# Shaping a nanobody against the globin domain of Ascaris suum extracellular globin

A tyrosine on one helix of the target, the globin domain of Ascaris suum extracellular globin, meets two loops of the starting nanobody at once. It offers a ring for packing and a hydroxyl for hydrogen bonding, with acidic residues close by.

Target: CMRSLQHIDIGHSETAKQNGIDLYKHMFENYPSMREAFKDRENYTAEDVQKDPFFVKQGQRILLACHLLCASYDDEETFHMYVHELMERHERLGVQLPDQHWTDFWKLFEEFLEKKSHLCEHTKHAWAVIGKEFAYEATRHGK

Starting binder: EVQLVESGGGVVQPGGSLRLSCAASGFTIRKYVLYWYRQAAGIERELIASIYRNGMTYYVDSVKGRFTISRDNSENTMYLQMNSLRAEDTGLYYCTALRIRYKGGLRLEPFSYWGQGTLVTVSS

Here is the predicted structure of the unmutated complex.
Amino acid sequence: CMRSLQHIDIGHSETAKQNGIDLYKHMFENYPSMREAFKDRENYTAEDVQKDPFFVKQGQRILLACHLLCASYDDEETFHMYVHELMERHERLGVQLPDQHWTDFWKLFEEFLEKKSHLCEHTKHAWAVIGKEFAYEATRHGK
Amino acid sequence: EVQLVESGGGVVQPGGSLRLSCAASGFTIRKYVLYWYRQAAGIERELIASIYRNGMTYYVDSVKGRFTISRDNSENTMYLQMNSLRAEDTGLYYCTALRIRYKGGLRLEPFSYWGQGTLVTVSS
Repeated sequence: CMRSLQHIDIGHSETAKQNGIDLYKHMFENYPSMREAFKDRENYTAEDVQKDPFFVKQGQRILLACHLLCASYDDEETFHMYVHELMERHERLGVQLPDQHWTDFWKLFEEFLEKKSHLCEHTKHAWAVIGKEFAYEATRHGK
Repeated sequence: EVQLVESGGGVVQPGGSLRLSCAASGFTIRKYVLYWYRQAAGIERELIASIYRNGMTYYVDSVKGRFTISRDNSENTMYLQMNSLRAEDTGLYYCTALRIRYKGGLRLEPFSYWGQGTLVTVSS
């Protein structure tokens, strides 16, 4: 029940690269409004995501970020600092995302994890708690 | 040793107010998401309000606008201010807490046992 992220390989293996790609394929298939964040890729299909090397690196980054959010959650100062660092990173890249993006991300990630492994109700609840606190801090950034 | 103790219940007329307390001992509440549940006769306990570590709150529709959850980490106590009470608010009120850690995966540390609760009776 407490092992959802342990089963998602992150790193440089072909499996780890595919996990990151699969997360973005899920996003592009099921959350079309989120495609707007990806300049010149807004109309990508899942097949386009699979083929574009950009999503190998992006997938690695986003899965690492999810691990770090979970790992830092119990230390509020570290969690908050990391959330705001993620937001500053987006600002430096010139990416502005609506508040809805941040509130929807935890649901997207839960769906992805369910496809990769079966989640128990306790794990789903934990991610919902972490995701809601993440979204709260992300939407307060710069305010 | 580790306890959450509910108090502040009583008998009140419709439209009245009560303030419930949930005092923690044996641990500090700062790292916990805190919850109020209620149980009417013949019905399962239902979640009615939550307060997160960062102060964010959640309420079910039936109490929204009438109840206010709050926490005081320095007093190690959570509160539920109940205004505009109705007969359907009658029941036993319980508090509980949740902490999430990461040790090779997410670990949920729920408070394992329900306390005695505090009885709220709304009667004319």

All structures and binding changes here are computed, with nothing measured in the lab. Numbering is sequential along each chain and follows no antibody scheme. Each candidate modifies the running best, initially the starting binder. Substitutions are always in the binder, and their contact partners are in the target.

## Arg53 to Leu and Gly105 to Gln

In CDR2, Arg53 hydrogen-bonds to target Tyr73, lies against Tyr73 and Glu76, and forms a salt bridge with Glu133. In CDR3, Gly105 grazes the target's N-terminal segment. Think of this pair as a large predicted downgrade to binding. No reliable complex emerges, so lost polar contacts and crowding at the glycine both remain possible causes.

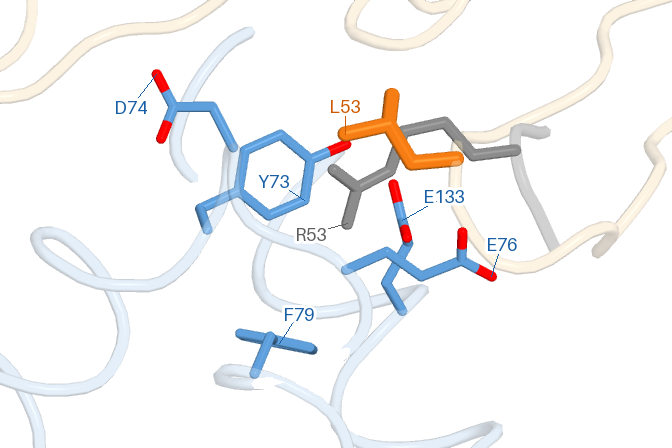
Arg53 to Leu, with the old side chain gray, the new one orange, and target residues including Tyr73, Glu76 and Glu133 blue. Each close-up shows one of several predicted models, with close polar atoms joined by dashes; the text goes by what most predictions agree on, which may be fewer bonds.

## Leu108 to Asp

Leu108 in CDR3 rests on target His122 and Ala126. Carrying Asp here, the binder is predicted to bind about as well as the running best. Asp108 loses Ala126 but hydrogen-bonds to His122, perhaps an even trade. Leucine stays.

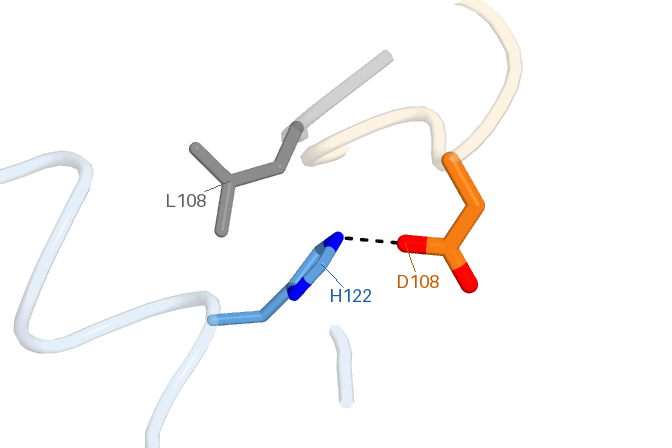
Leu108 to Asp beside target His122, with the old binder overlaid on the new pose.

## Arg53 to Phe and Gly104 to Ser

Arg53 engages target Tyr73, Glu76 and Glu133, while the Gly104 backbone in CDR3 hydrogen-bonds to Gln6. In this binder, the pair greatly boosts predicted binding, and both substitutions carry forward.

The pose shifts. Phe53 lies against the same three residues, and Ser104 only brushes target His7. Binder Tyr102 gains packing against target His67, and binder Gly105 gains a backbone hydrogen bond with target Ile8. A flat ring may suit the surface around Tyr73, although this candidate cannot separate the two substitutions.

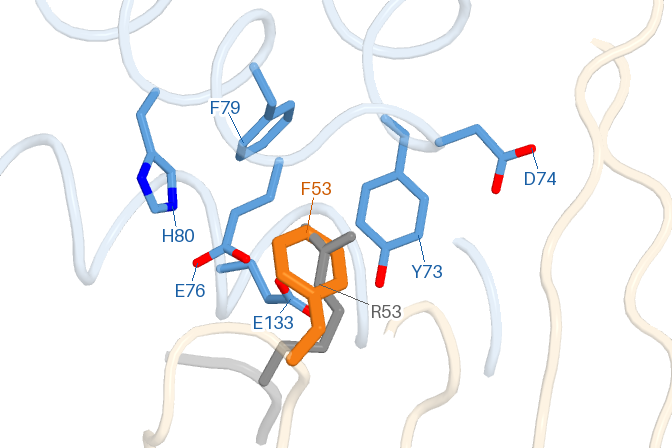
Arg53 to Phe among target Tyr73, Glu76 and Glu133.

## Phe53 to Arg and Arg107 to Gly

Phe53 touches target Tyr73, Glu76 and Glu133, and Arg107 in CDR3 lies along Leu5, Gln6 and His7. With both substitutions in place, the binder is predicted to slightly underperform the running best. Arg53 recovers its polar contacts, and Gly107 makes a backbone hydrogen bond to target Ser4. These may not quite repay the lost packing, and neither change is kept.

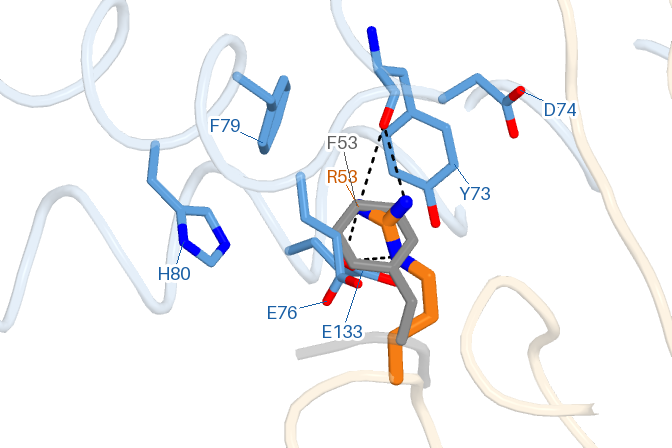
Phe53 to Arg near target Tyr73, Glu76 and Glu133.

## Phe53 to Arg and Tyr102 to Phe

Phe53 again starts against target Tyr73, while Tyr102 in CDR3 hydrogen-bonds to His67 and covers His67, Cys70 and Ala71. Under these substitutions, the interface is expected to weaken, so both are dropped. Arg53 regains its salt bridge, but Phe102, lacking a hydroxyl, leaves His67 and contacts Cys70, Trp127 and Ile130. Either change could contribute.

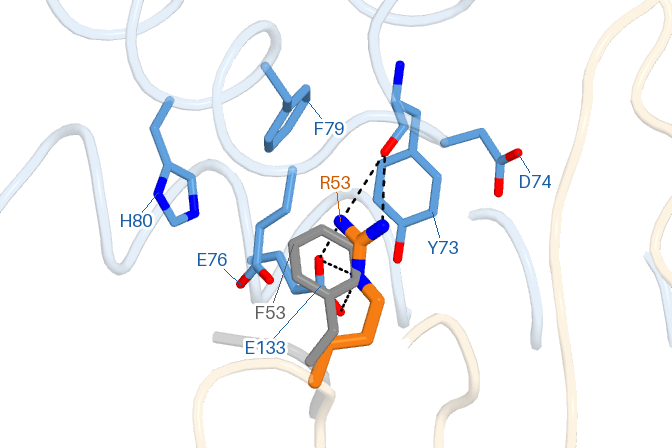
Phe53 to Arg with target Tyr73, Glu76 and Glu133.

## Ile100 to Trp and Tyr102 to His

Ile100 in CDR3 nestles among target Tyr73, Ala126, Val129 and Ile130, and Tyr102 holds His67. Think of this pair as a severe downgrade to modelled binding. The binder cannot be placed with confidence, and the running best stands. Tryptophan may overfill the isoleucine's niche, though histidine could also be responsible.

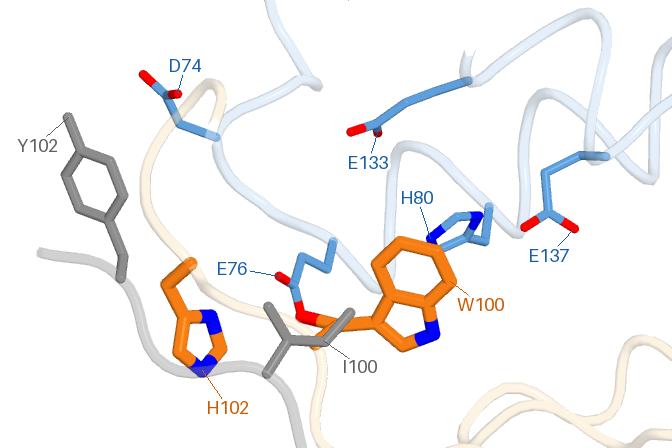
Ile100 to Trp and Tyr102 to His near target Asp74, Glu76 and Glu133, with the old binder overlaid on the new pose.

## Leu106 to Gly and Pro110 to Leu

Within CDR3, Leu106 reaches target Ile8, Ile10, Cys66, His67, Phe109 and Trp127, while Pro110 sits on His122 and Ala126. Carrying both substitutions, the binder is predicted to be far weaker, and neither is kept. Its placement is uncertain. Removing a hydrophobic anchor is a plausible cause, but so is freeing the backbone that proline restrains.

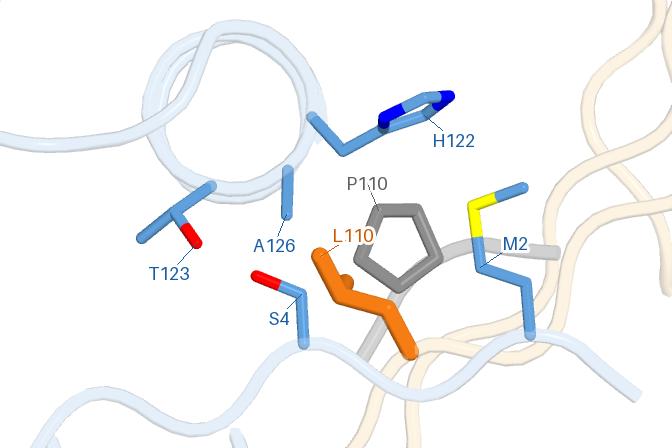
Pro110 to Leu beside target His122, Thr123 and Ala126.

## Tyr102 to His and Pro110 to Val

Tyr102 contacts target His67, Cys70 and Ala71, and Pro110 contacts His122 and Ala126. In this binder, the pair reduces predicted binding and is discarded. His102 no longer reaches His67, and Val110 retains only His122. Each position loses a partner, so the cost may be shared.

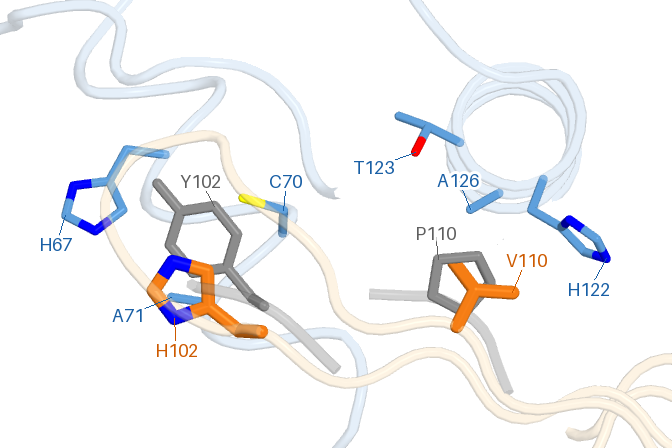
Tyr102 to His and Pro110 to Val with target His67, Cys70, His122 and Ala126.

## Met56 to Leu and Arg107 to Ser

Met56 in CDR2 spans target Lys132, Glu133 and Tyr136, while Arg107 covers Leu5 through His7. With these substitutions in place, the binder is expected to underperform the running best, which stays. Leu56 keeps only Tyr136, and Ser107 hydrogen-bonds to the Gln6 backbone. The shorter side chains probably cover less of the target.

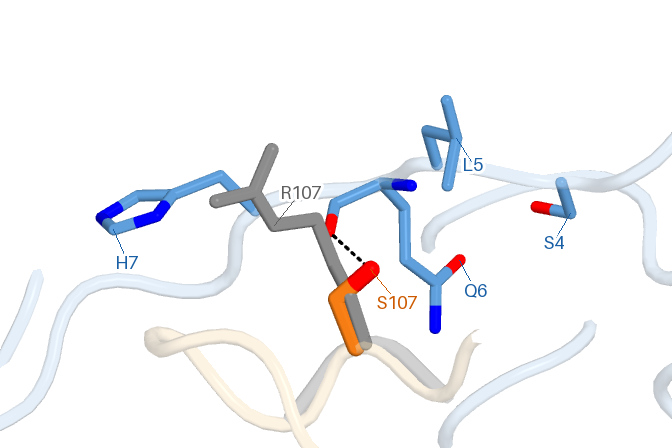
Arg107 to Ser alongside target Leu5, Gln6 and His7.

## Tyr58 to Glu

Tyr58 in CDR2 has no lasting contact with the target. Under this substitution, the interface is predicted to become slightly stronger, and Glu58 joins the running best. It forms a salt bridge with target Lys132, which binder Tyr52 now also touches. Pairing opposite charges likely explains the small gain.

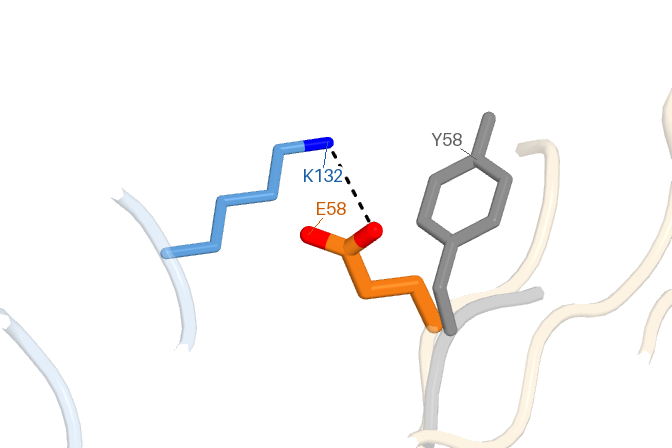
Tyr58 to Glu beside target Lys132.

## Arg107 to Gly and Pro110 to Ile

Arg107 lies along target Leu5 through His7, and Pro110 rests on His122 and Ala126. Think of this pair as neutral for predicted binding; it is not adopted. Gly107 scarcely reaches Gln6, but Ile110 contacts Thr123 and Ala126 and makes a backbone hydrogen bond with Met2. New backbone bonds from the loop may offset the lost packing.

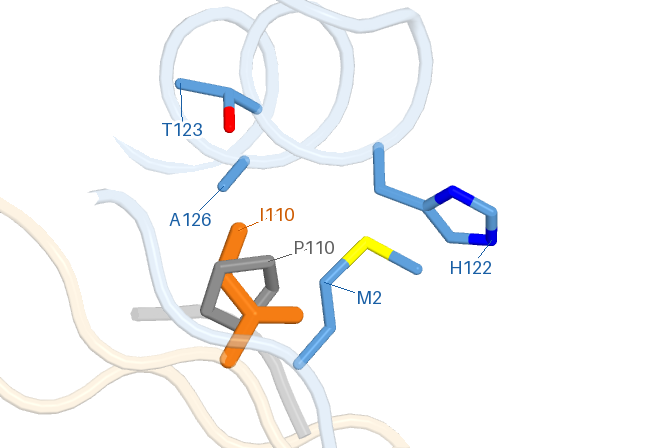
Pro110 to Ile with target Met2, His122, Thr123 and Ala126.

## Arg30 to Ser

Arg30 in CDR1 pairs with target Glu76 in the starting binder but has no stable partner in the running best. Carrying Ser here, the binder is expected to bind much as before. Serine finds no partner either, which probably explains the tolerance. Arginine stays.

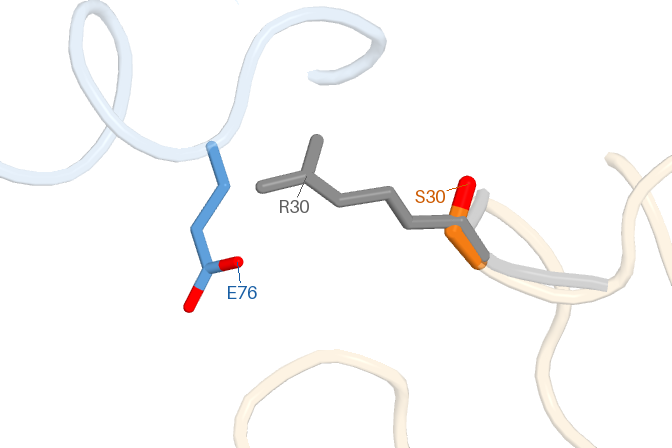
Arg30 to Ser with target Glu76.

## Arg107 to Ser

Arg107, against target Leu5, Gln6 and His7, now changes alone. In this binder, the substitution does not appreciably alter predicted binding and is not kept. A hydrogen bond from Ser107 to the Gln6 backbone may compensate for lost packing. This points to Met56 to Leu as the liability in the earlier pair, although the background differs by Glu58.

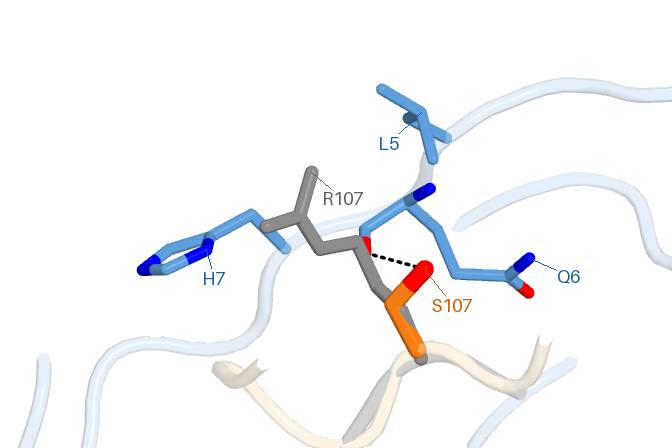
Arg107 to Ser near target Leu5, Gln6 and His7.

## Ile100 to Tyr and Leu106 to Arg

Ile100 occupies the patch around target Val129 and Ile130, and Leu106 the one around Ile8, Ile10 and Phe109. With both substitutions in place, the binder is predicted to fall far below the running best, which stands. No dependable pose results. Added bulk and charge plausibly clash with these largely nonpolar surfaces.

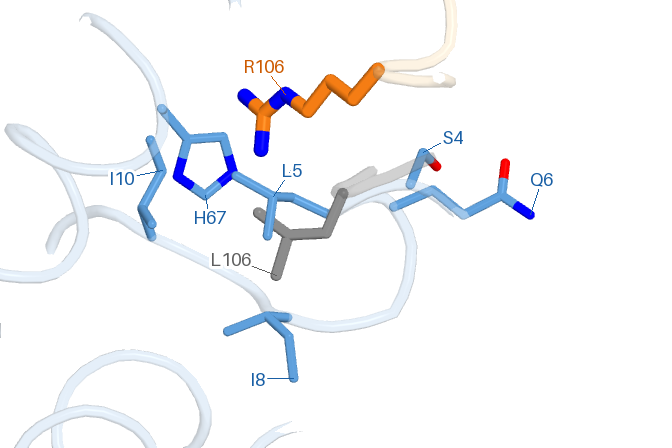
Leu106 to Arg near target Ile8, Ile10 and His67, with the old binder overlaid on the new pose.

## Asn54 to Phe and Glu109 to Met

Asn54 in CDR2 touches target Glu133 and Tyr136, while Glu109 in CDR3 grazes Met2. Under these substitutions, the interface is predicted to strengthen, and both carry forward.

Phe54 settles among target Tyr73, Glu76, Phe79, His80 and Glu133, while binder Phe53 trades its packing against the two glutamates for target Asp74. Met109 only brushes target Leu5. Packing among aromatic rings is the likelier explanation, but neither substitution is tested alone.

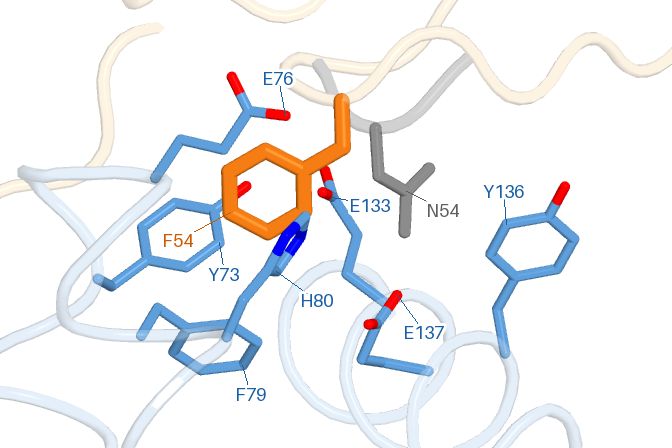
Asn54 to Phe among target Tyr73, Glu76, Phe79, His80 and Glu133.

## Ser104 to Gly

Ser104 makes only glancing contact with target His7. Think of this reversal as neutral for modelled binding; serine stays. Gly104 is equally peripheral. Since serine appears dispensable here, Phe53 probably accounts for the large gain the two bring together.

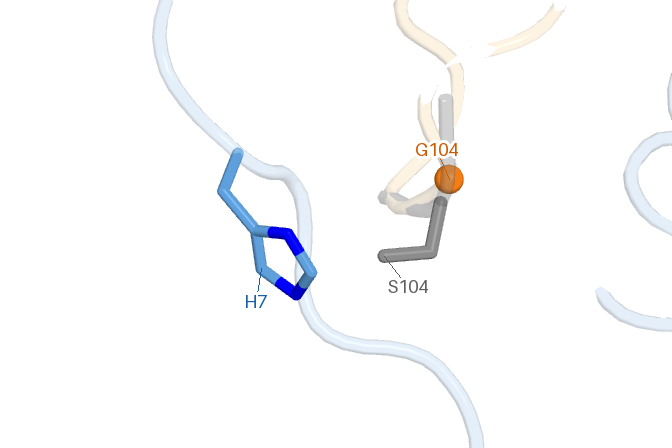
Ser104 to Gly beside target His7.

## Pro110 to Ile

Pro110 rests on target His122 and Ala126. Carrying Ile here, the binder is predicted to be weaker, so proline stays. Ile110 keeps both partners and adds Thr123, yet binder Ile100, Arg107 and Leu108 each lose a contact. Proline may help position the loop, although the earlier neutral result alongside Gly107 suggests that this depends on context.

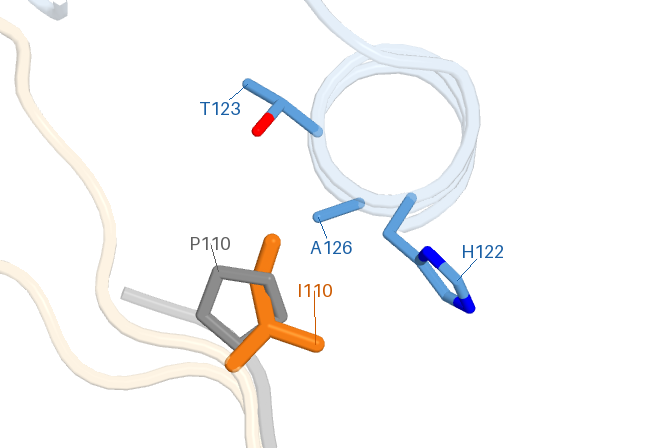
Pro110 to Ile beside target His122, Thr123 and Ala126.

## Pro110 to Thr

The same proline, against target His122 and Ala126, now becomes a small polar residue. In this binder, threonine reduces predicted binding and is not kept. Thr110 only skims both partners, consistent with looser packing and a less restrained loop.

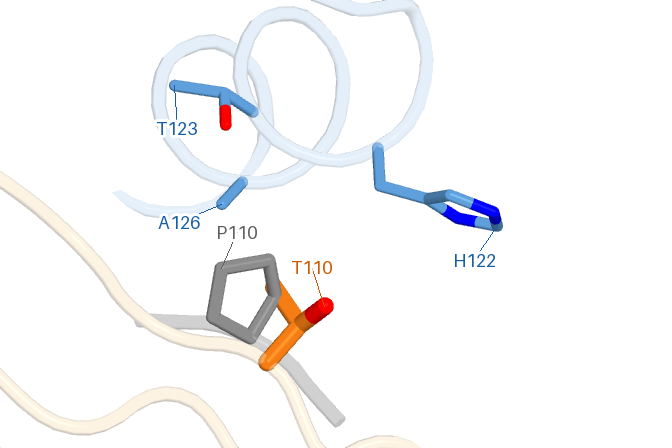
Pro110 to Thr beside target His122, Thr123 and Ala126.

## Tyr102 to Asn

Tyr102 hydrogen-bonds to target His67 and lays its ring against His67, Cys70 and Ala71. With Asn in place, the binder is predicted to greatly underperform the running best, so tyrosine stays. The pose is too uncertain to give contacts, but asparagine probably lacks the reach and surface to replace the ring.

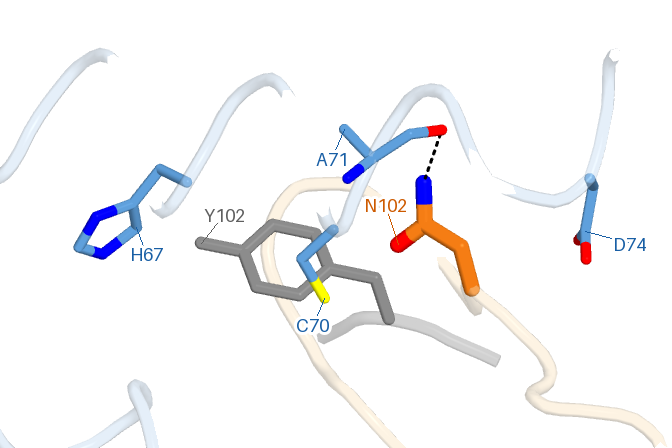
Tyr102 to Asn near target His67, Cys70 and Ala71.

## The resulting design

The overall best carries Arg53 to Phe, Asn54 to Phe, Tyr58 to Glu, Gly104 to Ser and Glu109 to Met. Its interface is confidently modelled, and it is predicted to bind far better than the starting binder.

Final binder: EVQLVESGGGVVQPGGSLRLSCAASGFTIRKYVLYWYRQAAGIERELIASIYFFGMTEYVDSVKGRFTISRDNSENTMYLQMNSLRAEDTGLYYCTALRIRYKSGLRLMPFSYWGQGTLVTVSS

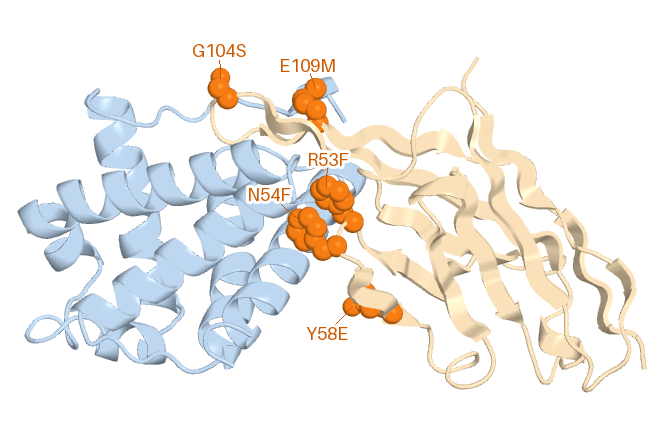
The whole final complex, with the target pale blue, the binder pale orange, and side chains that differ from the start as orange spheres.

## What this target wants from a binder

In CDR2, the predictions favor phenylalanines at binder positions 53 and 54 around target Tyr73, though each arrives with a second substitution. They also favor a long, flexible Met56 and, modestly, an acidic residue at 58 facing target Lys132.

In CDR3, they favor keeping Tyr102 against target His67 and Pro110 against target His122 and Ala126. Aliphatic Ile100 and Leu106 appear to anchor the loop on nonpolar surfaces, an inference from their contacts and from paired substitutions. Binder positions 30, 104, 107 and 108 tolerate the single changes tried.

The predictions argue against shortening binder Tyr102, adding bulk at 100, and removing or charging the side chain at 106. They also caution against pursuing salt bridges at the expense of fit: at binder position 53, designs with a ring are predicted to do better than those with an arginine paired to target Glu133.